Designing a minibinder for a Bacteroidota acyltransferase

The target is an acyltransferase from Bacteroidota, or possibly one domain of it: MVEFLSKLILKLSGWKENGAFPEGNKFVVVAAPHTTAWDFIWGRLYYNSIGKSVKFMIKDKHMKFPFGPILKSLGAITVYSNTNSNYTQQMIAEFSQRDQFLLTITPEGTRQRVKRWRRGFYYIAKGAQVPIVLGYLDYEKKTLGTMAVFYPTDEVEADMKRIQAYYKNVKGKYPELFAGE

The starting design is a minibinder of 73 residues: GLSDEEIERAAEELASSPLSGLFGYPLGDPKNFESKEERREAIKEKFEYLRENPEEIDEELLLVMAAATLLSP

Structure prediction before any mutation:
């Protein structure tokens, strides 16, 4: 049901896949650019349309009844701020406890354009020893999919530059939101 | 385009969604859908209309469809 309907909705919307999702059971999946709540919807429909169950982090304060069960059904994984572990350590542990885990992360952290990405996704992938799927939504071309699979090295600054370079020409829905010009 | 088979399957699957009633309220004719069969037929007619009128597919319609899909059991 969800796979078929997700394919249908994407077809009606005019979104086309460009770049197939890789084989494998464990990835950090980048979701960028992120400028609207619609990005979450299109991304979830895409991964459902190819039979992939993706997860995302939500802080424990948002997981209370009645929204907690709804968010969990959508793939939410609770992170806790009042523990000895930071979010990176908590997600590395989740990767070690699961046979399949596709963790989606928006490195921008907001729907506004930012100059510098947060690096949590990178350190999670490195610590869990999993590749990074460079997922994207391009509203100009109406394409979505996987730009590349990236394997972290020991050179974080160079790796971050290479990763962000993939997104140089990818347009979000509101690419001017942060420009203010 | 949408095939007849795709439309029939979509109507059947969406009619089973607990959010299927949203197709009547924000998206057009506010019919009272008292049975699954009535919901299925209304959804089928809506898809048939949109197949012939693709410019009327908007973000609110797609959002309602996505919510019905993603929150379906």
């Amino acid at each position: 049901m969800v796979e078929f309907l997700s394919k249908l909705i994407l077809k009606l919307s005019g979104w086309k896949e460009n770049g197939a999702f890789p084989e494998g059971n464990k990835f950090v999946v980048v979701a960028a650019p992120h400028t609207t709540a619609w990005d979450f919807i299109w991304g979830r429909l895409y991964y459902n349309s190819i039979g992939k169950s993706v997860k995302f982090m939500i802080k424990d304060k948002h997981m209370k009844f009645p929204f907690g069960p709804i968010l969990k059904s959508l793939g939410a994984i609770t992170v806790y701020s009042n523990t000895n572990s930071n979010y990176t350590q908590q997600m590395i542990a989740e990767f070690s406890q699961r046979d399949q885990f596709l963790l989606t992360i928006t490195p921008e952290g907001t729907r506004q354009r930012v100059k510098r990405w947060r690096r949590g996704f990178y350190y999670i992938a490195k610590g869990a020893q999993v590749p990074i799927v460079l997922g994207y939504l391009d509203y100009e071309k109406k394409t979505l999919g996987t730009m590349a699979v990236f394997y972290p090295t020991d050179e974080v600054e160079a790796d971050m530059k290479r990763i962000q370079a993939y997104y140089k020409n990818v347009k979000g829905k509101y690419p001017e939101l942060f420009a203010g010009e | 385009g949408l095939s007849d088979e795709e439309i029939e399957r979509a109507a059947e699957e969406l009619a089973s969604s607990p959010l299927s009633g949203l197709f009547g309220y924000p998206l057009g004719d506010p019919k009272n859908f008292e049975s699954k069969e009535e919901r299925r037929e209304a959804i089928k007619e809506k898809f048939e209309y949109l197949r012939e009128n693709p410019e009327e597919i908007d973000e609110e319609l797609l959002l309602v469809m996505a919510a019905a899909t993603l929150l379906s059991p």

The site is mostly helical and hydrophobic. The binder's first helix and the loop before it lie against the target's N-terminal stretch, from M1 to L12. Its fourth helix meets that stretch too, along with target W38, W42, R44, L45 and L74. Binder E6 forms a salt bridge with target K11, and binder E59 with target K173.

All structures here are models, and every effect on binding is computed from them rather than measured. Each trial makes substitutions in the binder and is compared with the reference, the best design up to that point.

What happens with E6D and E13L, both in the first helix? Predicted binding is weaker. Binder E6 pairs with target K11, whereas the shorter D6 loses that salt bridge and rests against target F4. L13 keeps the contacts that E13 makes with target F4 and L5 but not M1, and binder L2 loses its contact with target L12. Leucine seems a natural match for such nonpolar neighbours, so the lost contacts may outweigh any benefit. The starting design remains the reference.

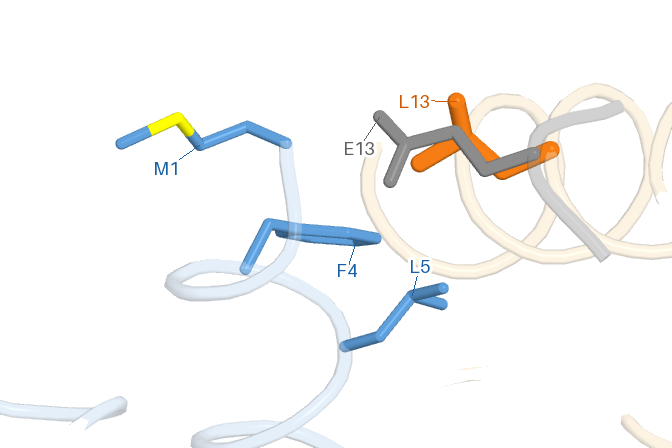
Binder E13L beside target M1, F4 and L5, with the old side chain in gray, the new one in orange and target residues in blue. Only one of the repeated predictions is pictured each time, with dashes for its possible hydrogen bonds; a bond that most other predictions lack is treated as absent in the text.

How do L2M in the opening loop and L70R in the fourth helix fare together? The variant is a far poorer predicted binder and is dropped. In the reference, binder L2 lies against target L12, and binder L70 against target R44 and L45. The variant has no reliably modelled position, so its contacts are unknown. An arginine next to target R44 could bring charge repulsion, though this trial alone cannot separate the two substitutions.

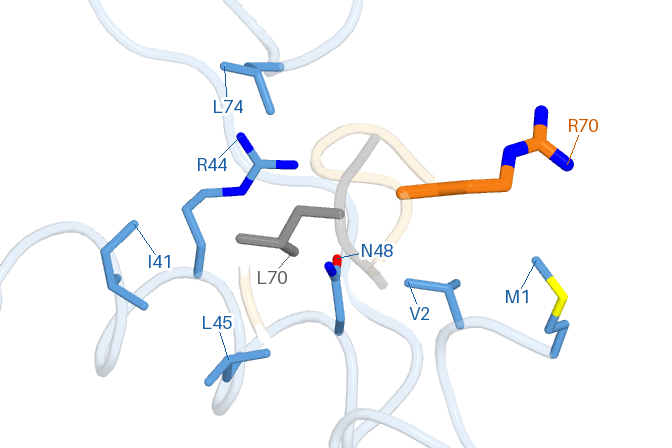
Binder L70R overlaid on the reference pose, near target I41, R44, L45 and L74.

What about L2F, E13N, L14F and L62K? This set is predicted to be strongly deleterious, and none of it is kept. The original residues span the site, with binder L2 on target L12, E13 and L14 at the target's N-terminal end, and L62 on target S13 and W42. It is unclear how the variant would dock. Burying a lysine's charge against W42 is one plausible cost, but any of the substitutions could contribute.

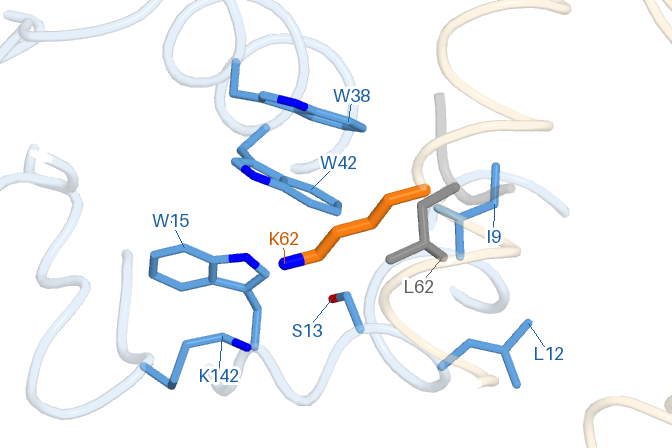
Binder L62K overlaid on the reference pose, near target S13, W38 and W42.

What comes of pairing R9L in the first helix with T69F in the fourth? Predicted binding is much weaker, so the reference stands. Binder R9 lies against target F4, and the small T69 sits among target V2, L5 and I9. With no dependable model of the new complex, one can only infer that phenylalanine may crowd that space, or that the long arginine side chain is missed.

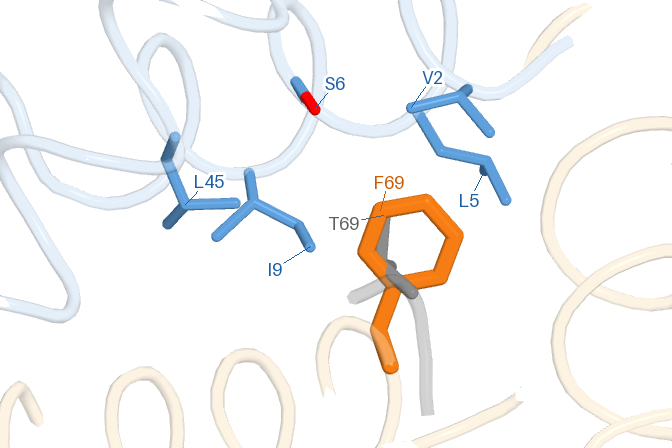
Binder T69F with target V2, L5, I9 and L45.

What does L2M do on its own? It is predicted to be neutral and is not carried forward. Methionine keeps leucine's contact with target L12 and also reaches target L8, so a flexible hydrophobic side chain appears to serve about as well. This points to L70R, alone or in combination, as the likely problem in the earlier pair.

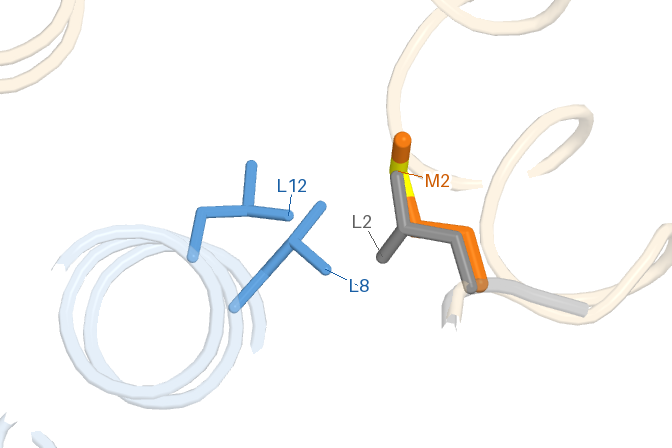
Binder L2M with target L8 and L12.

What if E6D and E13L are joined by L14F and by I57L, in a loop? The combination is predicted to be beneficial and becomes the reference. D6 again exchanges the salt bridge to target K11 for contact with F4, but L13 now covers target M1 as well as F4 and L5. F14 takes over leucine's contact with target L5, and L57 sits firmly against target L12, which I57 only grazes. Binder L2 gains target K11, while binder L62 loses target S13.

Since E6D and E13L alone weaken predicted binding, the difference lies in adding L14F, I57L or both, perhaps through closer hydrophobic packing. L14F also appears in an earlier, poorly faring set, a reminder that a group's result need not describe each member.

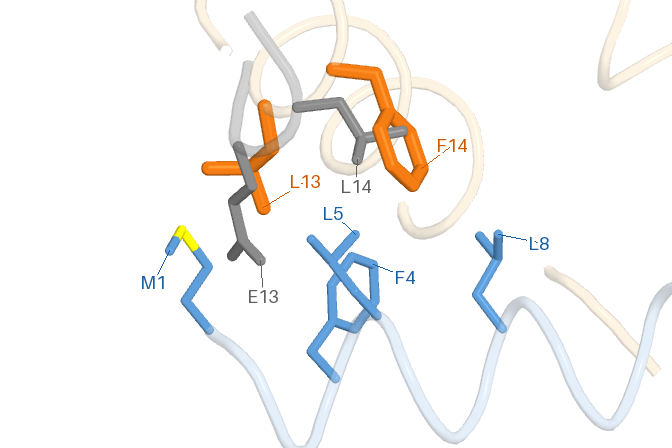
Binder E13L and L14F with target M1, F4, L5 and L8.

How does the new reference respond to L2Q, R9W, T69L and L70Y? It becomes a much poorer predicted binder, and the set is discarded. Binder L2 now lies against target L8, K11 and L12, R9 against F4, T69 against V2 and L5, and L70 against R44 and L45. The variant cannot be placed with confidence. Glutamine makes a hydrophobic contact polar and the other substitutions add bulk, so several explanations are open.

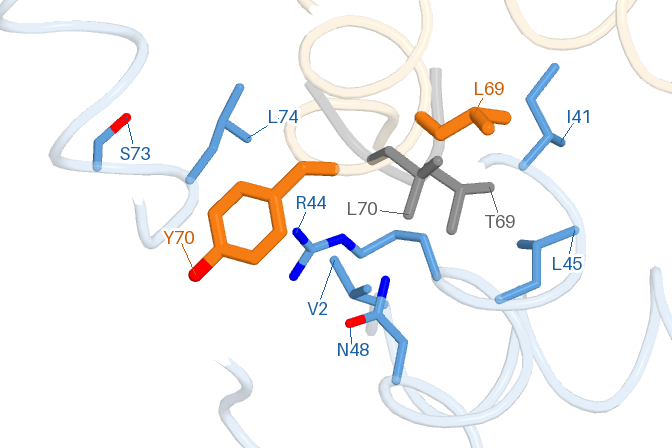
Binder L70Y and T69L with target V2, R44, L45 and L74.

What is the effect of L2S alone? Predicted binding is far weaker, and leucine stays. Here a single substitution is enough to leave the complex without a trustworthy pose. Serine is small and polar, and probably cannot cover target L8, L12 and the hydrocarbon part of K11 as leucine does. The tolerance for methionine fits that reading.

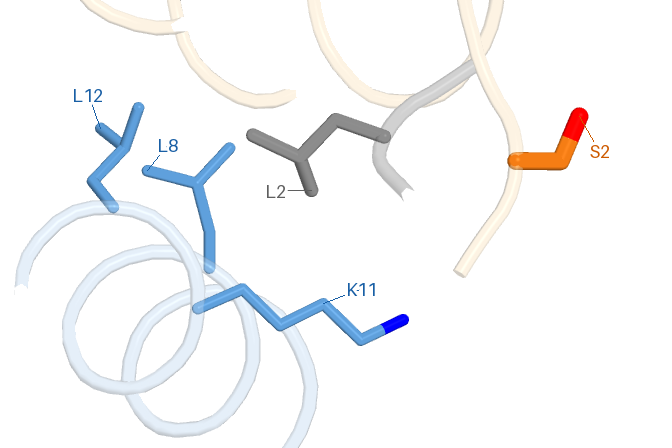
Binder L2S overlaid on the reference pose, with target L8, K11 and L12.

And L57W, in the loop before the fourth helix? It is predicted to be strongly deleterious and is not adopted. Tryptophan lies against target L12 just as leucine does, so the contacts do not explain the drop. The large ring may fit poorly in a space that accepts leucine or isoleucine.

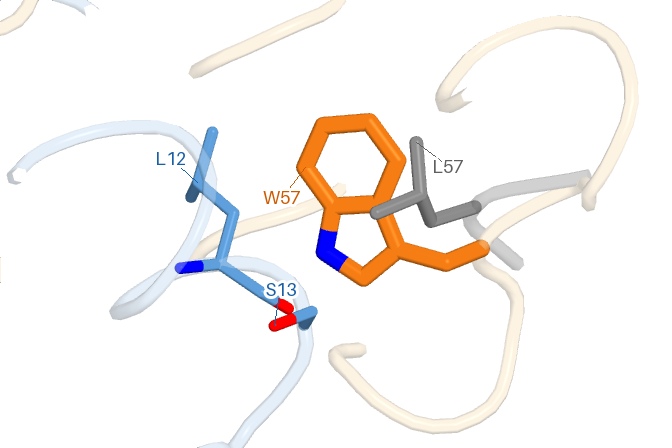
Binder L57W with target L12 and S13.

Where do R9I, L13D, F14I and L70V lead? They give a far poorer predicted binder, leaving the reference unchanged. Binder R9, L13 and F14 together cover target M1, F4 and L5, while L70 meets target R44 and L45. No convincing arrangement emerges for the variant. Aspartate puts a charge close to a nonpolar patch, and the shorter, beta-branched replacements may reach less far and suit helices less well. Their shares cannot be told apart.

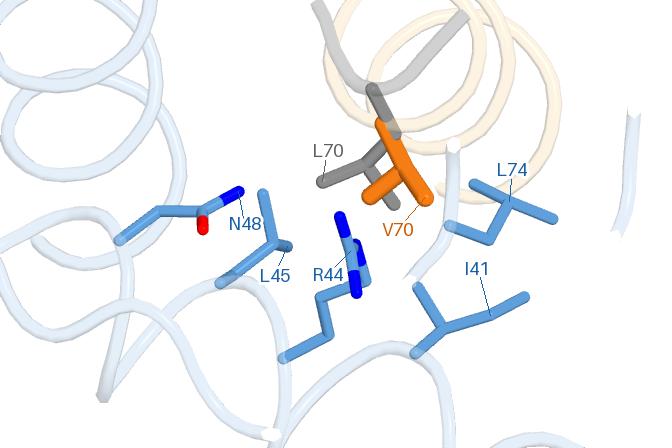
Binder L70V with target I41, R44, L45 and L74.

What does N32G, in a binder loop, do? Predicted binding is stronger, and the variant becomes the reference. Neither asparagine nor glycine makes a steady contact with the target, so the interface offers no explanation. Glycine allows backbone angles that other residues find difficult and may help the loop settle.

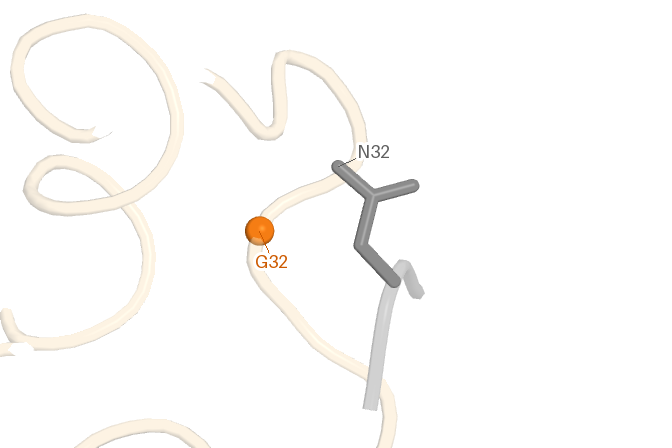
Binder N32G, with the old binder overlaid on the new pose and no target residue near enough to draw.

How do F47L and L50V in the third helix turn out? The result is a better predicted binder, and both are carried forward. Binder F47 lies against target L8 and L12, whereas L47 only brushes L12. Position 50 touches L12 lightly as either leucine or valine. Direct contact thus decreases and does not account for the gain. Smaller side chains may let the binder's helices fit together more comfortably, though neither substitution is tested alone.

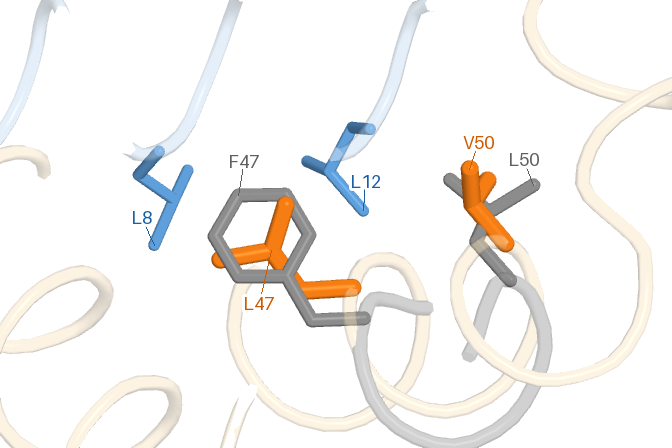
Binder F47L and L50V with target L8 and L12.

What follows from L2Y, A10L, L57Q and A66G? Together they are predicted to be highly deleterious, and all are set aside. In the reference, binder L2 and L57 both meet target L12, A10 sits against target F4 and L8, and A66 lightly touches target I9, I41 and L45. The variant's placement is too uncertain to give contacts. Crowding at positions 2 and 10, polarity at 57 and a helix loosened by glycine at 66 are all possible causes.

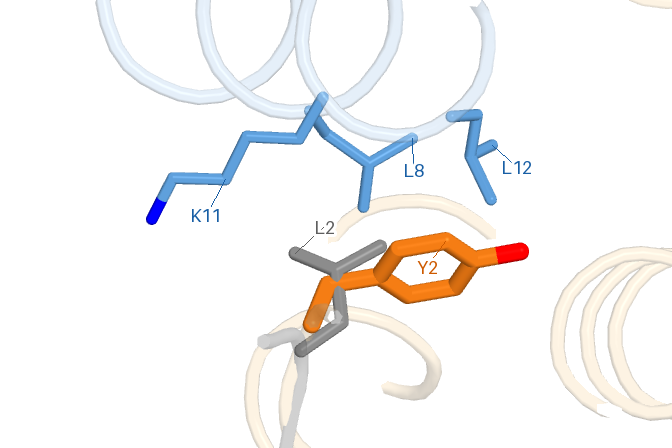
Binder L2Y overlaid on the reference pose, with target L8, K11 and L12.

What happens when L2P is combined with A66I? Predicted binding is weaker, and neither is kept. Binder P2 holds on to target L8 and L12 but loses K11. I66 makes fuller contact than alanine with target I9, I41 and L45 and adds W38. Binder T69 gains target I9, while binder L71 loses target L74. Proline's shorter reach or a shift of the fourth helix could offset the added packing.

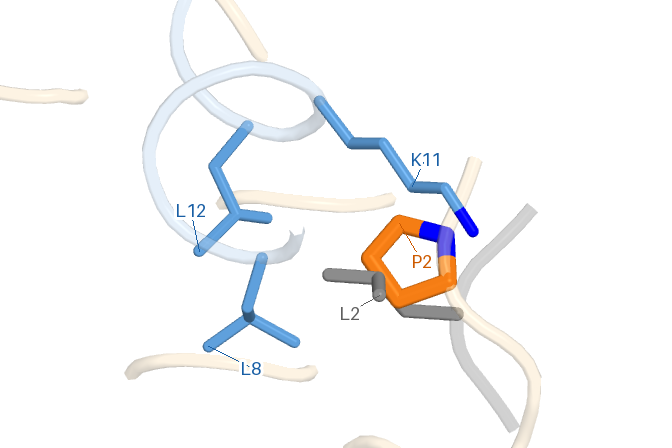
Binder L2P with target L8, K11 and L12.

What does V50I do in the third helix? Predicted binding is essentially unchanged, so valine stays. The extra carbon turns a glancing touch on target L12 into a full contact, and binder F14 gains target I9. Here too, more contact does not translate into a better prediction.

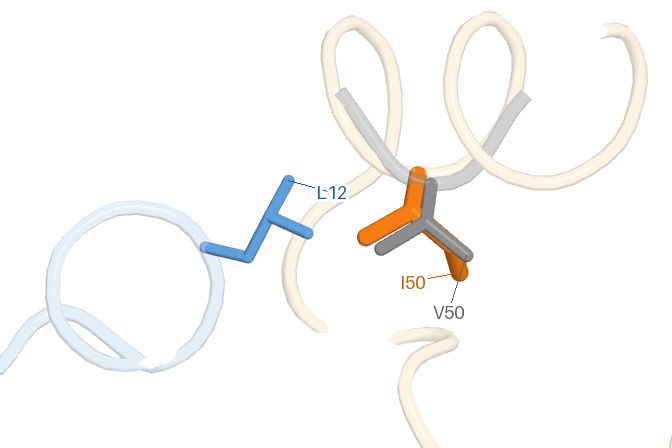
Binder V50I with target L12.

How about A10V with T69M? The pair is predicted to be strongly deleterious and is not kept. Binder A10 fits against target F4 and L8, and T69 against target V2 and L5, but the variant has no dependable pose. Both side chains grow and may push the surfaces apart. Every trial that enlarges either position fares very badly in the predictions, although always with other substitutions present.

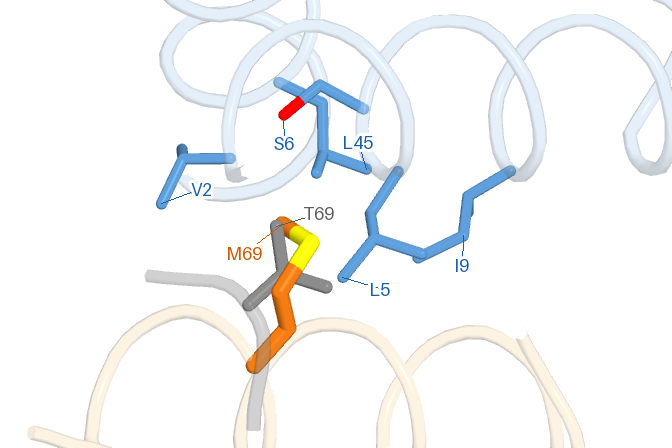
Binder T69M with target V2, L5, I9 and L45.

The best design overall carries E6D, E13L, L14F, N32G, F47L, L50V and I57L. It is a far better predicted binder than the start, with a confidently modelled interface: GLSDEDIERAAELFASSPLSGLFGYPLGDPKGFESKEERREAIKEKLEYVRENPEELDEELLLVMAAATLLSP

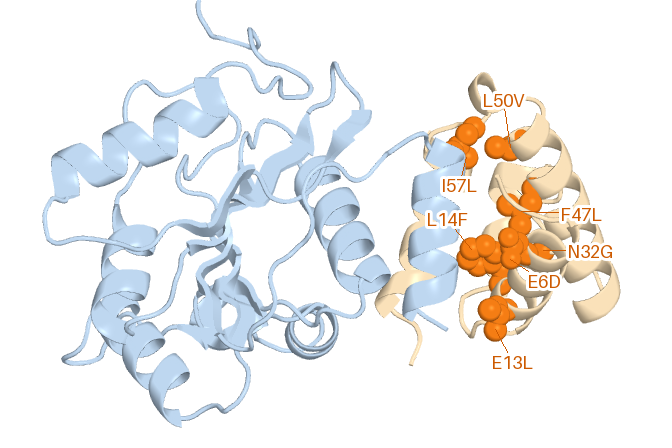
The whole final complex, with the target in pale blue, the binder in pale orange and the side chains that differ from the start as orange spheres.

What, then, does this target want from a binder? The predictions favor close hydrophobic cover of its N-terminal stretch. Binder position 2 suits leucine or methionine against target L8 and L12, and position 57 suits leucine against L12. Binder L13 and F14, introduced as part of a group, cover the patch formed by target M1, F4 and L5, with D6, R9 and A10 around F4.

Along the fourth helix, the favored design retains L62 and L63 at the target's tryptophans, M65 on I9 and L12, T69 on V2 and L5, L70 on R44 and L45, L71 on L74, and the salt bridge from E59 to K173. Several of these are never varied, so their importance is inferred from contacts. Behind the main interface, the predictions favor glycine at 32 and the smaller pair L47 and V50.

The clearest things to avoid are serine at 2 and tryptophan at 57, followed by arginine at 70. Evidence from combined substitutions also cautions against enlarging A10 or T69 and against placing charge at 62. Across this site, the predictions favor side chains that fit the available space over ones that simply add contact.